Biochemist: What are we starting from? The target is a SagB/ThcOx family dehydrogenase from Halobacteriaceae: MELGDVSQLLWAAQGETDADGHRAAPSAGATYPLEVFCLVARDGVPELDAGIYRYRPASHSLVQVGSEPVQTELRAASYDQAWVEEAPVALLIAGVEERTAREYGARAGELYVPMEAGHVGENIHLQVESLGLATVSVGGFEDTAVADVMGFEDERPLAIYPIGQRAD

The binder is a nanobody, numbered sequentially along its chain: DVQLQESGGGLVQAGGSLRLSCAASGSVRSLLQMGWWRQAPGKEREFVARITLFGVTKLADSVKGRFTISIDSAENTLALQMNRLKPEDTAVYYCFAENSNLYWGQGTQVTVSS

The predicted pose of the binder on its target:
């Protein structure tokens, strides 16, 4: 998969759209509780080493946070869904509920964070279609297992989007 | 919903070849994988082969090197090329497709005579 496609997908998910740091996907009260991770399979993107990357919206950049590809482990943690392992790239959406809960209370964190993840997911699907790619929303996984694979302390996994060329 | 129609079954001598087809109609763009299972008389269905939305294939060990699975997205048709057939390959072959639901065809009989 080309790096330019990855760049467009990340922009659609959380790209900043103005000088005040607003993003393409909405966030209640601008608390931005979501983190987007780019999971690169071995040989998935020629310009990127395989591994785990965190997206930085302010600079539109990726920071490598893990050097080992995790697609096999994520497939195991997601009830053996083959496309999780097969895709050259996956976007993983995680939430830090405290960022919203701190501003608007626990119920708002619990309600709005998954809702915001849904908005991000919709933007990913739209961008995938415009790029001529394919994806699926993976919400069926063992939360603790995914968090362990990703090395999460405060983040909770919300959805995985394996992305690649459609079979032909 | 997705509808599946198999074709291409029949009687063939051991060592011969057959090509099964499965035409898919309906909500085919939502499919995550398609493939084949088979059922011999008195046995449970067993996995044969599948192809995912990303084009990655998996075949059962018993058919690796003999069978090839492919898809024609322009005609929404799944194919199973079966070479070097053995009497043990005799079964009803079922096409399946999966999204949030699992869909099955009616089955097509393959009979391999010794």
């Amino acid at each position: 998969m080309e790096l330019g496609d990855v760049s467009q997908l990340l922009w659609a998910a959380q790209g900043e759209t103005d000088a005040d740091g607003h993003r393409a996907a909405p966030s209640a009260g601008a608390t931005y509780p979501l983190e987007v991770f780019c999971l690169v399979a071995r040989d998935g993107v020629p310009e990127l080493d395989a591994g785990i990357y965190r997206y930085r919206p302010a600079s539109h950049s990726l920071v490598q946070v893990g050097s080992e590809p995790v697609q096999t482990e994520l497939r195991a943690a997601s009830y053996d869904q083959a496309w999780v392992e097969e895709a050259p790239v996956a976007l993983l959406i995680a939430g830090v509920e405290e960022r919203t809960a701190r501003e608007y209370g626990a119920r708002a964190g619990e309600l709005y964070v998954p809702m915001e993840a849904g908005h991000v997911g919709e933007n990913i699907h739209l961008q995938v279609e415009s790029l001529g790619l394919a994806t699926v929303s993976v919400g069926g996984f063992e939360d603790t297992a995914v968090a362990d694979v990703m090395g999460f302390e405060d983040e909770r996994p919300l959805a995985i989007y394996p992305i690649g060329q459609r079979a032909d | 919903d997705v509808q599946l129609q198999e074709s291409g079954g029949g009687l063939v001598q051991a060592g011969g070849s057959l090509r099964l087809s499965c035409a898919a109609s309906g909500s085919v763009r939502s499919l995550l994988q398609m493939g084949w299972w088979r059922q011999a008389p008195g046995k449970e269905r067993e996995f044969v082969a599948r192809i995912t939305l990303f084009g990655v294939t998996k075949l059962a060990d018993s058919v690796k090197g003999r069978f090839t699975i492919s898809i024609d997205s322009a005609e929404n048709t799944l194919a199973l090329q079966m070479n070097r057939l053995k009497p043990e390959d005799t079964a009803v072959y079922y096409c399946f497709a999966e999204n949030s639901n699992l869909y099955w065809g009616q089955g097509t009989q393959v009979t391999v005579s010794s």

Structural biologist: Every structure and outcome here comes from prediction, not from an assay. In the binder's CDR1, R29 reaches target E129 and R166, while L32 and Q33 lean on target W83. In CDR2, R50, T52 and V56 meet target E86, and L53 shares a backbone hydrogen bond with target A167. Binder F54 nestles among the target's W83, A87, A134, P162, I163 and G164.

Biochemist: What does R29->Y do as a first step?

Structural biologist: Computed binding holds steady. Tyrosine rests against target E129 but gives up the salt bridge and the backbone hydrogen bond to target R166. Removing a positive charge beside R166 may offset those losses. We keep the starting design.

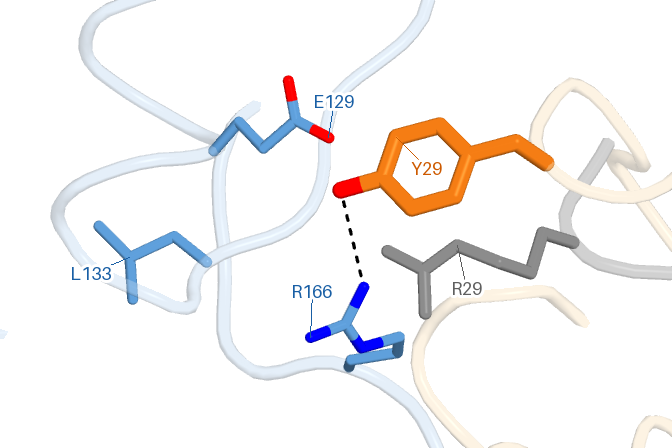
R29->Y near target E129 and R166, with the old side chain gray, the new one orange and target residues blue. Only one of the repeated predictions is pictured each time, with dashes for its possible hydrogen bonds; the description keeps to bonds found in a majority of the models.

Biochemist: And L32->R, also in CDR1?

Structural biologist: That is expected to hurt badly, and the model cannot place the binder reliably. Leucine covers target W83 and V136, a greasy patch that probably suits a long, charged side chain poorly.

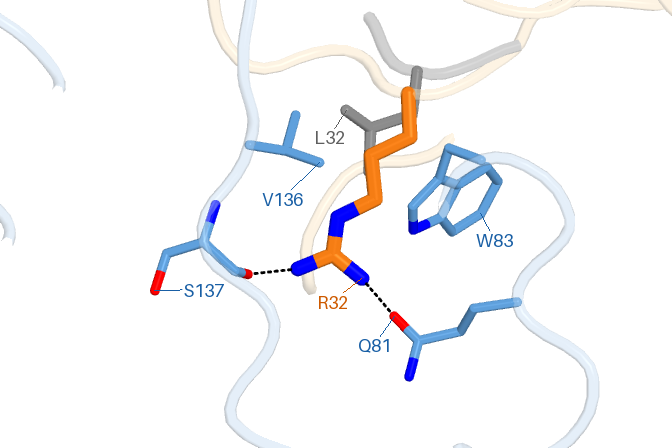
L32->R near target W83 and V136.

Biochemist: What about L32->D, T52->A, L53->M and F54->L together?

Structural biologist: Computed binding plunges, leaving no trustworthy pose. A charge at the greasy patch, a lost hydrogen bond to target E86 and a missing ring at 54 could each contribute.

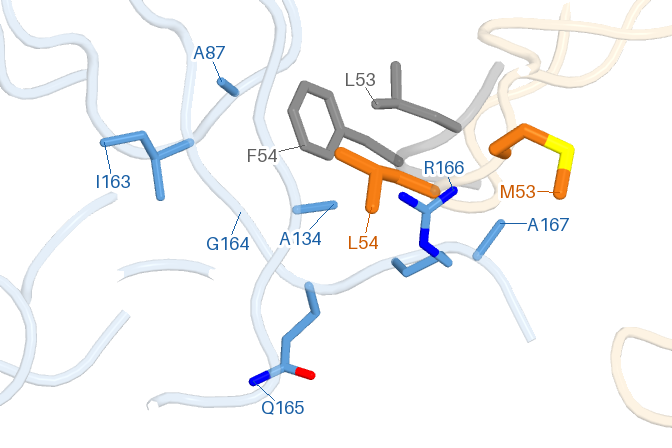
F54->L and L53->M, overlaid on the earlier pose, near target A87, A134 and A167.

Biochemist: How does T52->R fare in CDR2?

Structural biologist: It is expected to help, and becomes the running best. Threonine's hydrogen bond to target E86 gives way to a salt bridge, and arginine also lies against target A82. Binder R50 loses its own bridge to E86, while binder I51 now meets target A167. The longer, charged side chain apparently gains enough to tolerate target R75 nearby.

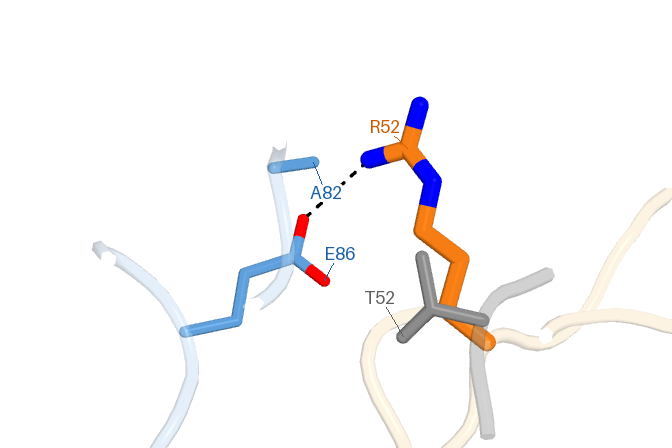
T52->R beside target A82 and E86.

Biochemist: Now I51->S, L53->W, F54->W and V56->T, all in CDR2?

Structural biologist: Computed binding goes down steeply, and the placement becomes uncertain. Two tryptophans may crowd the surface around target A134, while serine offers target A167 less nonpolar contact than isoleucine. We cannot separate these effects.

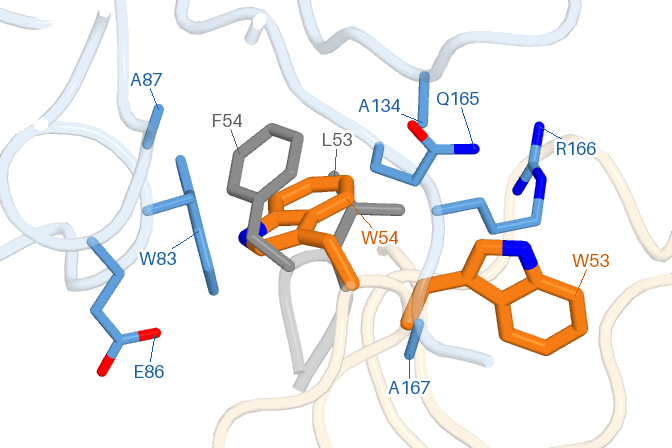
F54->W and L53->W, overlaid on the earlier pose, near target W83, A87 and A134.

Biochemist: What happens with L32->F?

Structural biologist: Computed binding goes down. Phenylalanine touches target W83 and V136 just as leucine does, so the contacts don't explain the drop. Its bulk may fit less comfortably.

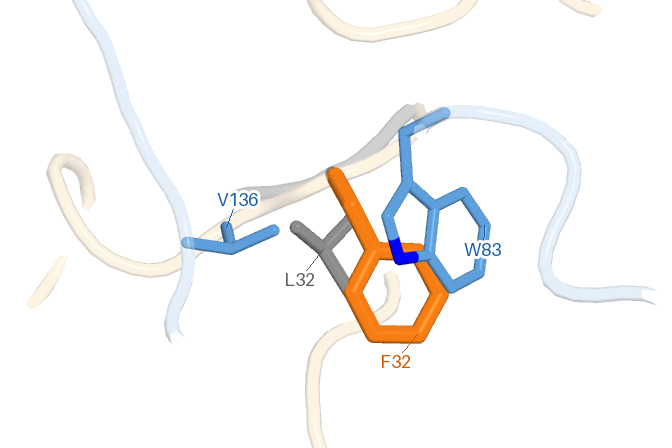
L32->F against target W83 and V136.

Biochemist: And L32->V and Q33->E in CDR1, with K58->Q in CDR2?

Structural biologist: Together they are expected to help, giving a new running best. Valine still covers target W83 and V136, while positions 33 and 58 have no lasting target contact before or after. Binder L53 shifts from target A134 to V136, and framework I71 and S73 reach target D168. A smaller residue at 32 may let the binder settle differently, but no single mutation can take the credit.

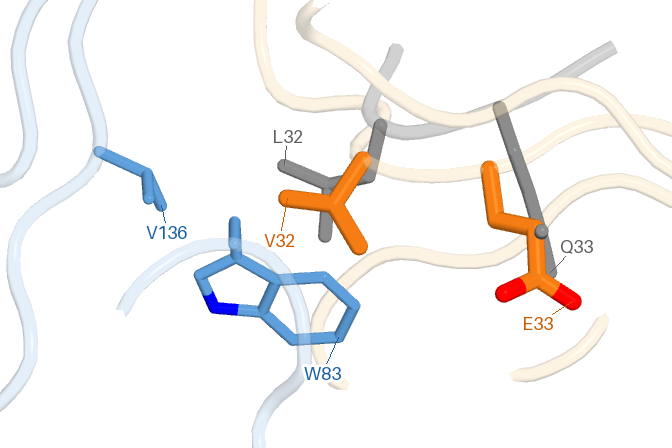
L32->V and Q33->E near target W83 and V136.

Biochemist: What do R52->Y, L53->N and G55->F do to CDR2?

Structural biologist: They are expected to hurt severely, and no dependable pose emerges. The salt bridge to target E86 is no longer possible, a polar residue replaces the leucine against target V136, and a ring may not fit where glycine skims target A167.

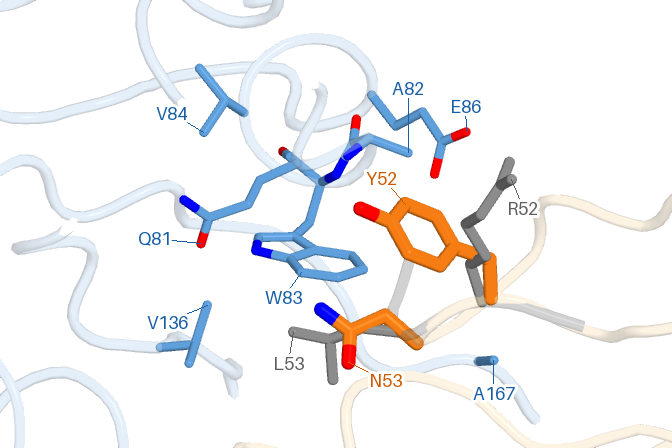
L53->N and R52->Y, overlaid on the earlier pose, near target E86, V136 and A167.

Biochemist: How about R29->Q, R50->Y, L53->M and V56->K?

Structural biologist: Computed binding goes up, and all four join the running best. Glutamine loses the salt bridge to target E129 but retains the backbone hydrogen bond to target R166, which binder L31 now bonds as well. Flexible methionine spreads across target W83, A134, T135 and V136, preserving the backbone bond to A167. Lysine lies against target E86 as valine did, with a complementary charge but no salt bridge. Position 50 stays out of steady contact. Methionine's wider reach is a plausible contributor, though it isn't isolated.

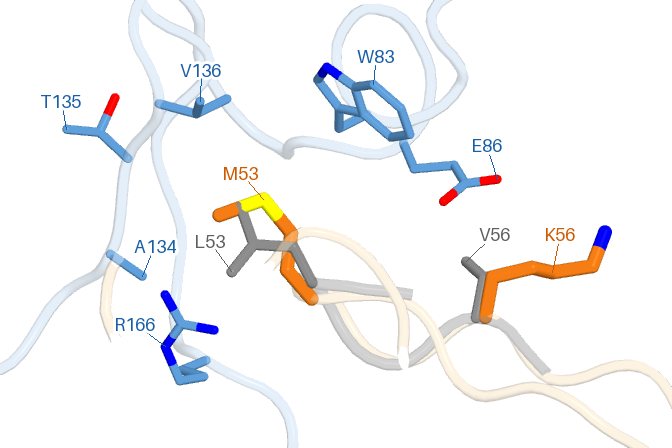
L53->M and V56->K near target W83, E86, A134 and V136.

Biochemist: What does S30->G do in CDR1?

Structural biologist: Computed binding is about the same. Serine only grazes target R166 and glycine only grazes target V136, so this position seems to contribute little. Binder S73 loses some contact with target D168. The running best keeps serine.

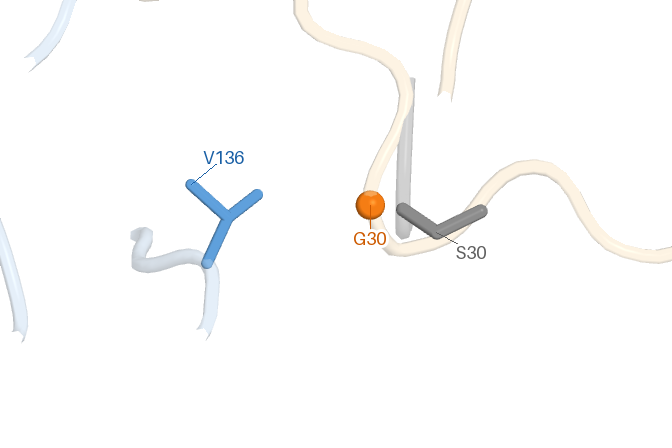
S30->G near target V136.

Biochemist: And F54->V?

Structural biologist: Computed binding falls sharply, with no reliable placement. Valine is hydrophobic too, but probably too short to span the pocket that the ring fills between target W83, A87 and I163.

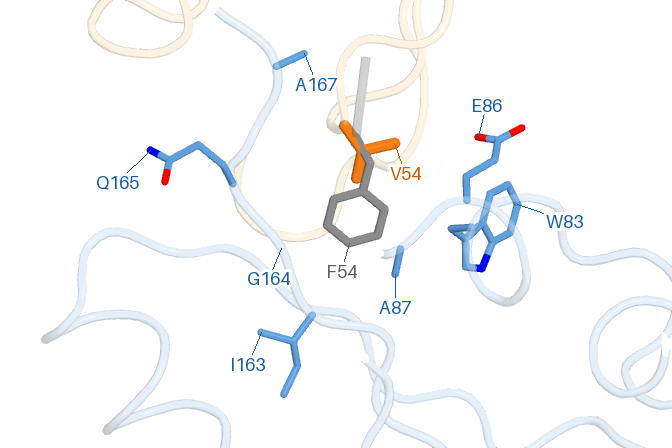
F54->V, overlaid on the earlier pose, near target W83, A87 and I163.

Biochemist: What about V32->I, F54->L and K56->N?

Structural biologist: The set is expected to hurt greatly, and the pose is unresolved. Leucine may underfill the pocket at 54, although the extra bulk against target W83 and the lost charge beside target E86 could also matter.

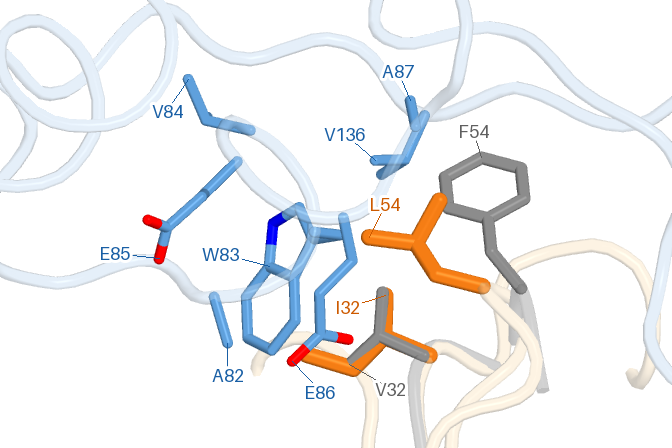
F54->L and V32->I, overlaid on the earlier pose, near target W83, A87 and V136.

Biochemist: Next, L31->S, R52->I and F54->S?

Structural biologist: There is a large drop in computed binding, and no convincing pose. Isoleucine cannot form a salt bridge with target E86, and serine would leave the pocket at 54 largely empty. Position 31 bonds target R166 through backbone, so its side chain's role is less clear.

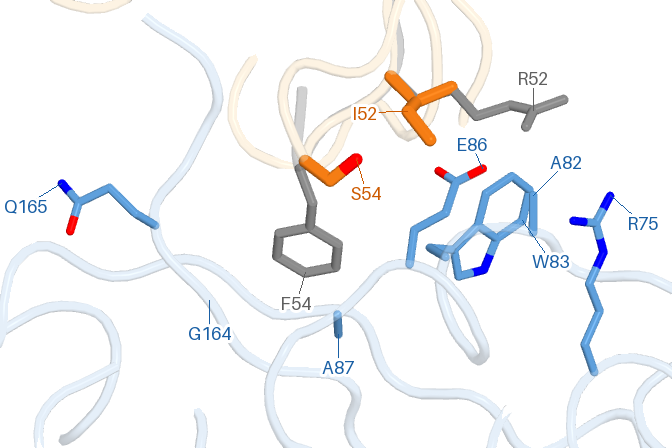
F54->S and R52->I, overlaid on the earlier pose, near target A82, W83 and E86.

Biochemist: And V32->L and R52->D, with S100->R and L102->Q in CDR3?

Structural biologist: Computed binding goes far down, and the binder's position is uncertain. Aspartate would face target E86 with a like charge, making it the likeliest cause. Leucine at 32 was accommodated earlier, and neither CDR3 position has a steady target contact to lose.

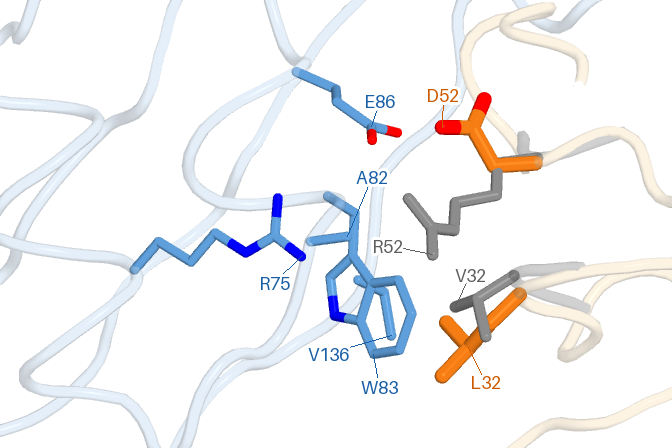
R52->D and V32->L, overlaid on the earlier pose, near target W83 and E86.

Biochemist: How do Q29->T, V32->L, R52->S and K56->G fare?

Structural biologist: They are expected to hurt considerably, with no pose worth trusting. Both positive side chains beside target E86 disappear, which may outweigh the two CDR1 mutations.

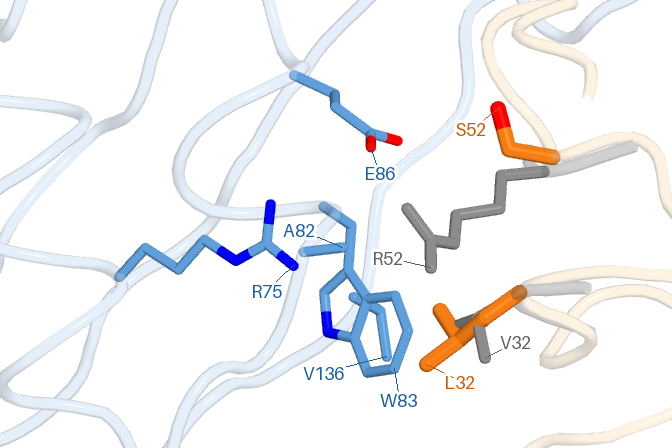
R52->S and V32->L, overlaid on the earlier pose, near target A82, E86 and V136.

Biochemist: What of S30->G, L31->A, F54->E and G55->N?

Structural biologist: Down goes computed binding, by a wide margin and without a dependable pose. S30->G alone was neutral, which points to the others. Glutamate would put a negative charge in a mostly nonpolar pocket next to target E86.

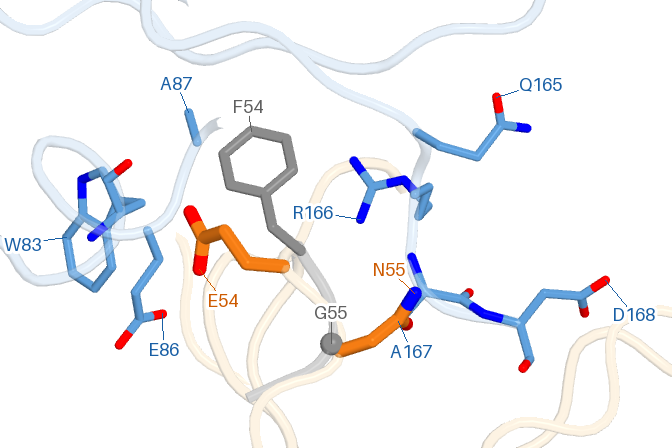
F54->E and G55->N, overlaid on the earlier pose, near target W83, E86 and A167.

Biochemist: And V32->F, I51->L and R52->K?

Structural biologist: This combination is expected to hurt heavily, leaving the placement in doubt. Phenylalanine at 32 was already unfavorable alone. Leucine reshapes the side chain facing target A167, and lysine keeps the charge but may not reproduce arginine's reach to target E86. Their shares are unknown.

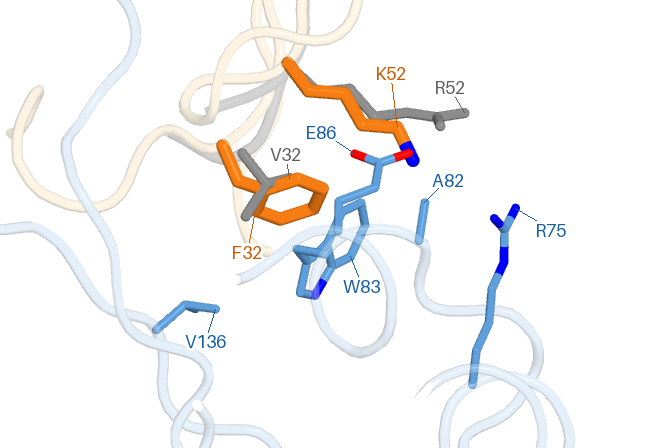
R52->K and V32->F, overlaid on the earlier pose, near target W83, E86 and V136.

Biochemist: Which design comes out best overall?

Structural biologist: The one carrying R29->Q, L32->V, Q33->E, R50->Y, T52->R, L53->M, V56->K and K58->Q. Its computed binding is far above the starting design's, and its interface is confidently predicted. Its sequence is: DVQLQESGGGLVQAGGSLRLSCAASGSVQSLVEMGWWRQAPGKEREFVAYIRMFGKTQLADSVKGRFTISIDSAENTLALQMNRLKPEDTAVYYCFAENSNLYWGQGTQVTVSS

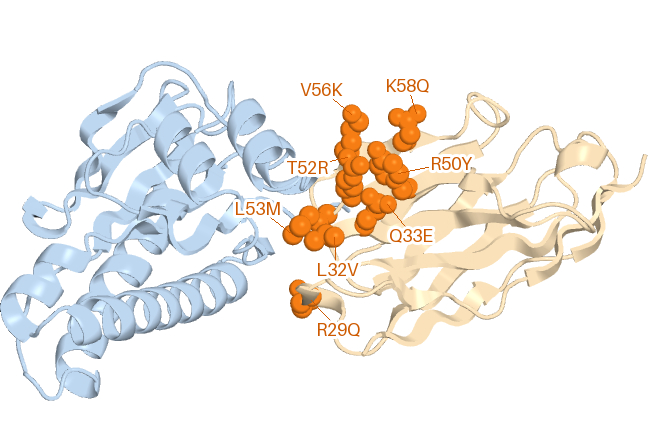
The whole final complex, with the target pale blue, the binder pale orange and side chains that differ from the start as orange spheres.

Biochemist: So what does this target want from a binder?

Structural biologist: The predictions favor an interface centered on CDR2. They prefer phenylalanine at binder position 54, in the pocket by target W83, A87 and I163, and arginine at 52, pairing with target E86. Positions 32 and 53 suit nonpolar side chains against target W83 and V136: compact valine and flexible methionine in the best design, though each arrived with other mutations. Backbone hydrogen bonds from binder 29 and 31 to target R166, 53 to A167 and 73 to D168 secure the edge, and positions 29 and 30 tolerate some variation.

Avoid charge or an aromatic ring at 32, and avoid shrinking F54. Every replacement of F54 or R52 fares far worse in the predictions, although only F54->V appears on its own.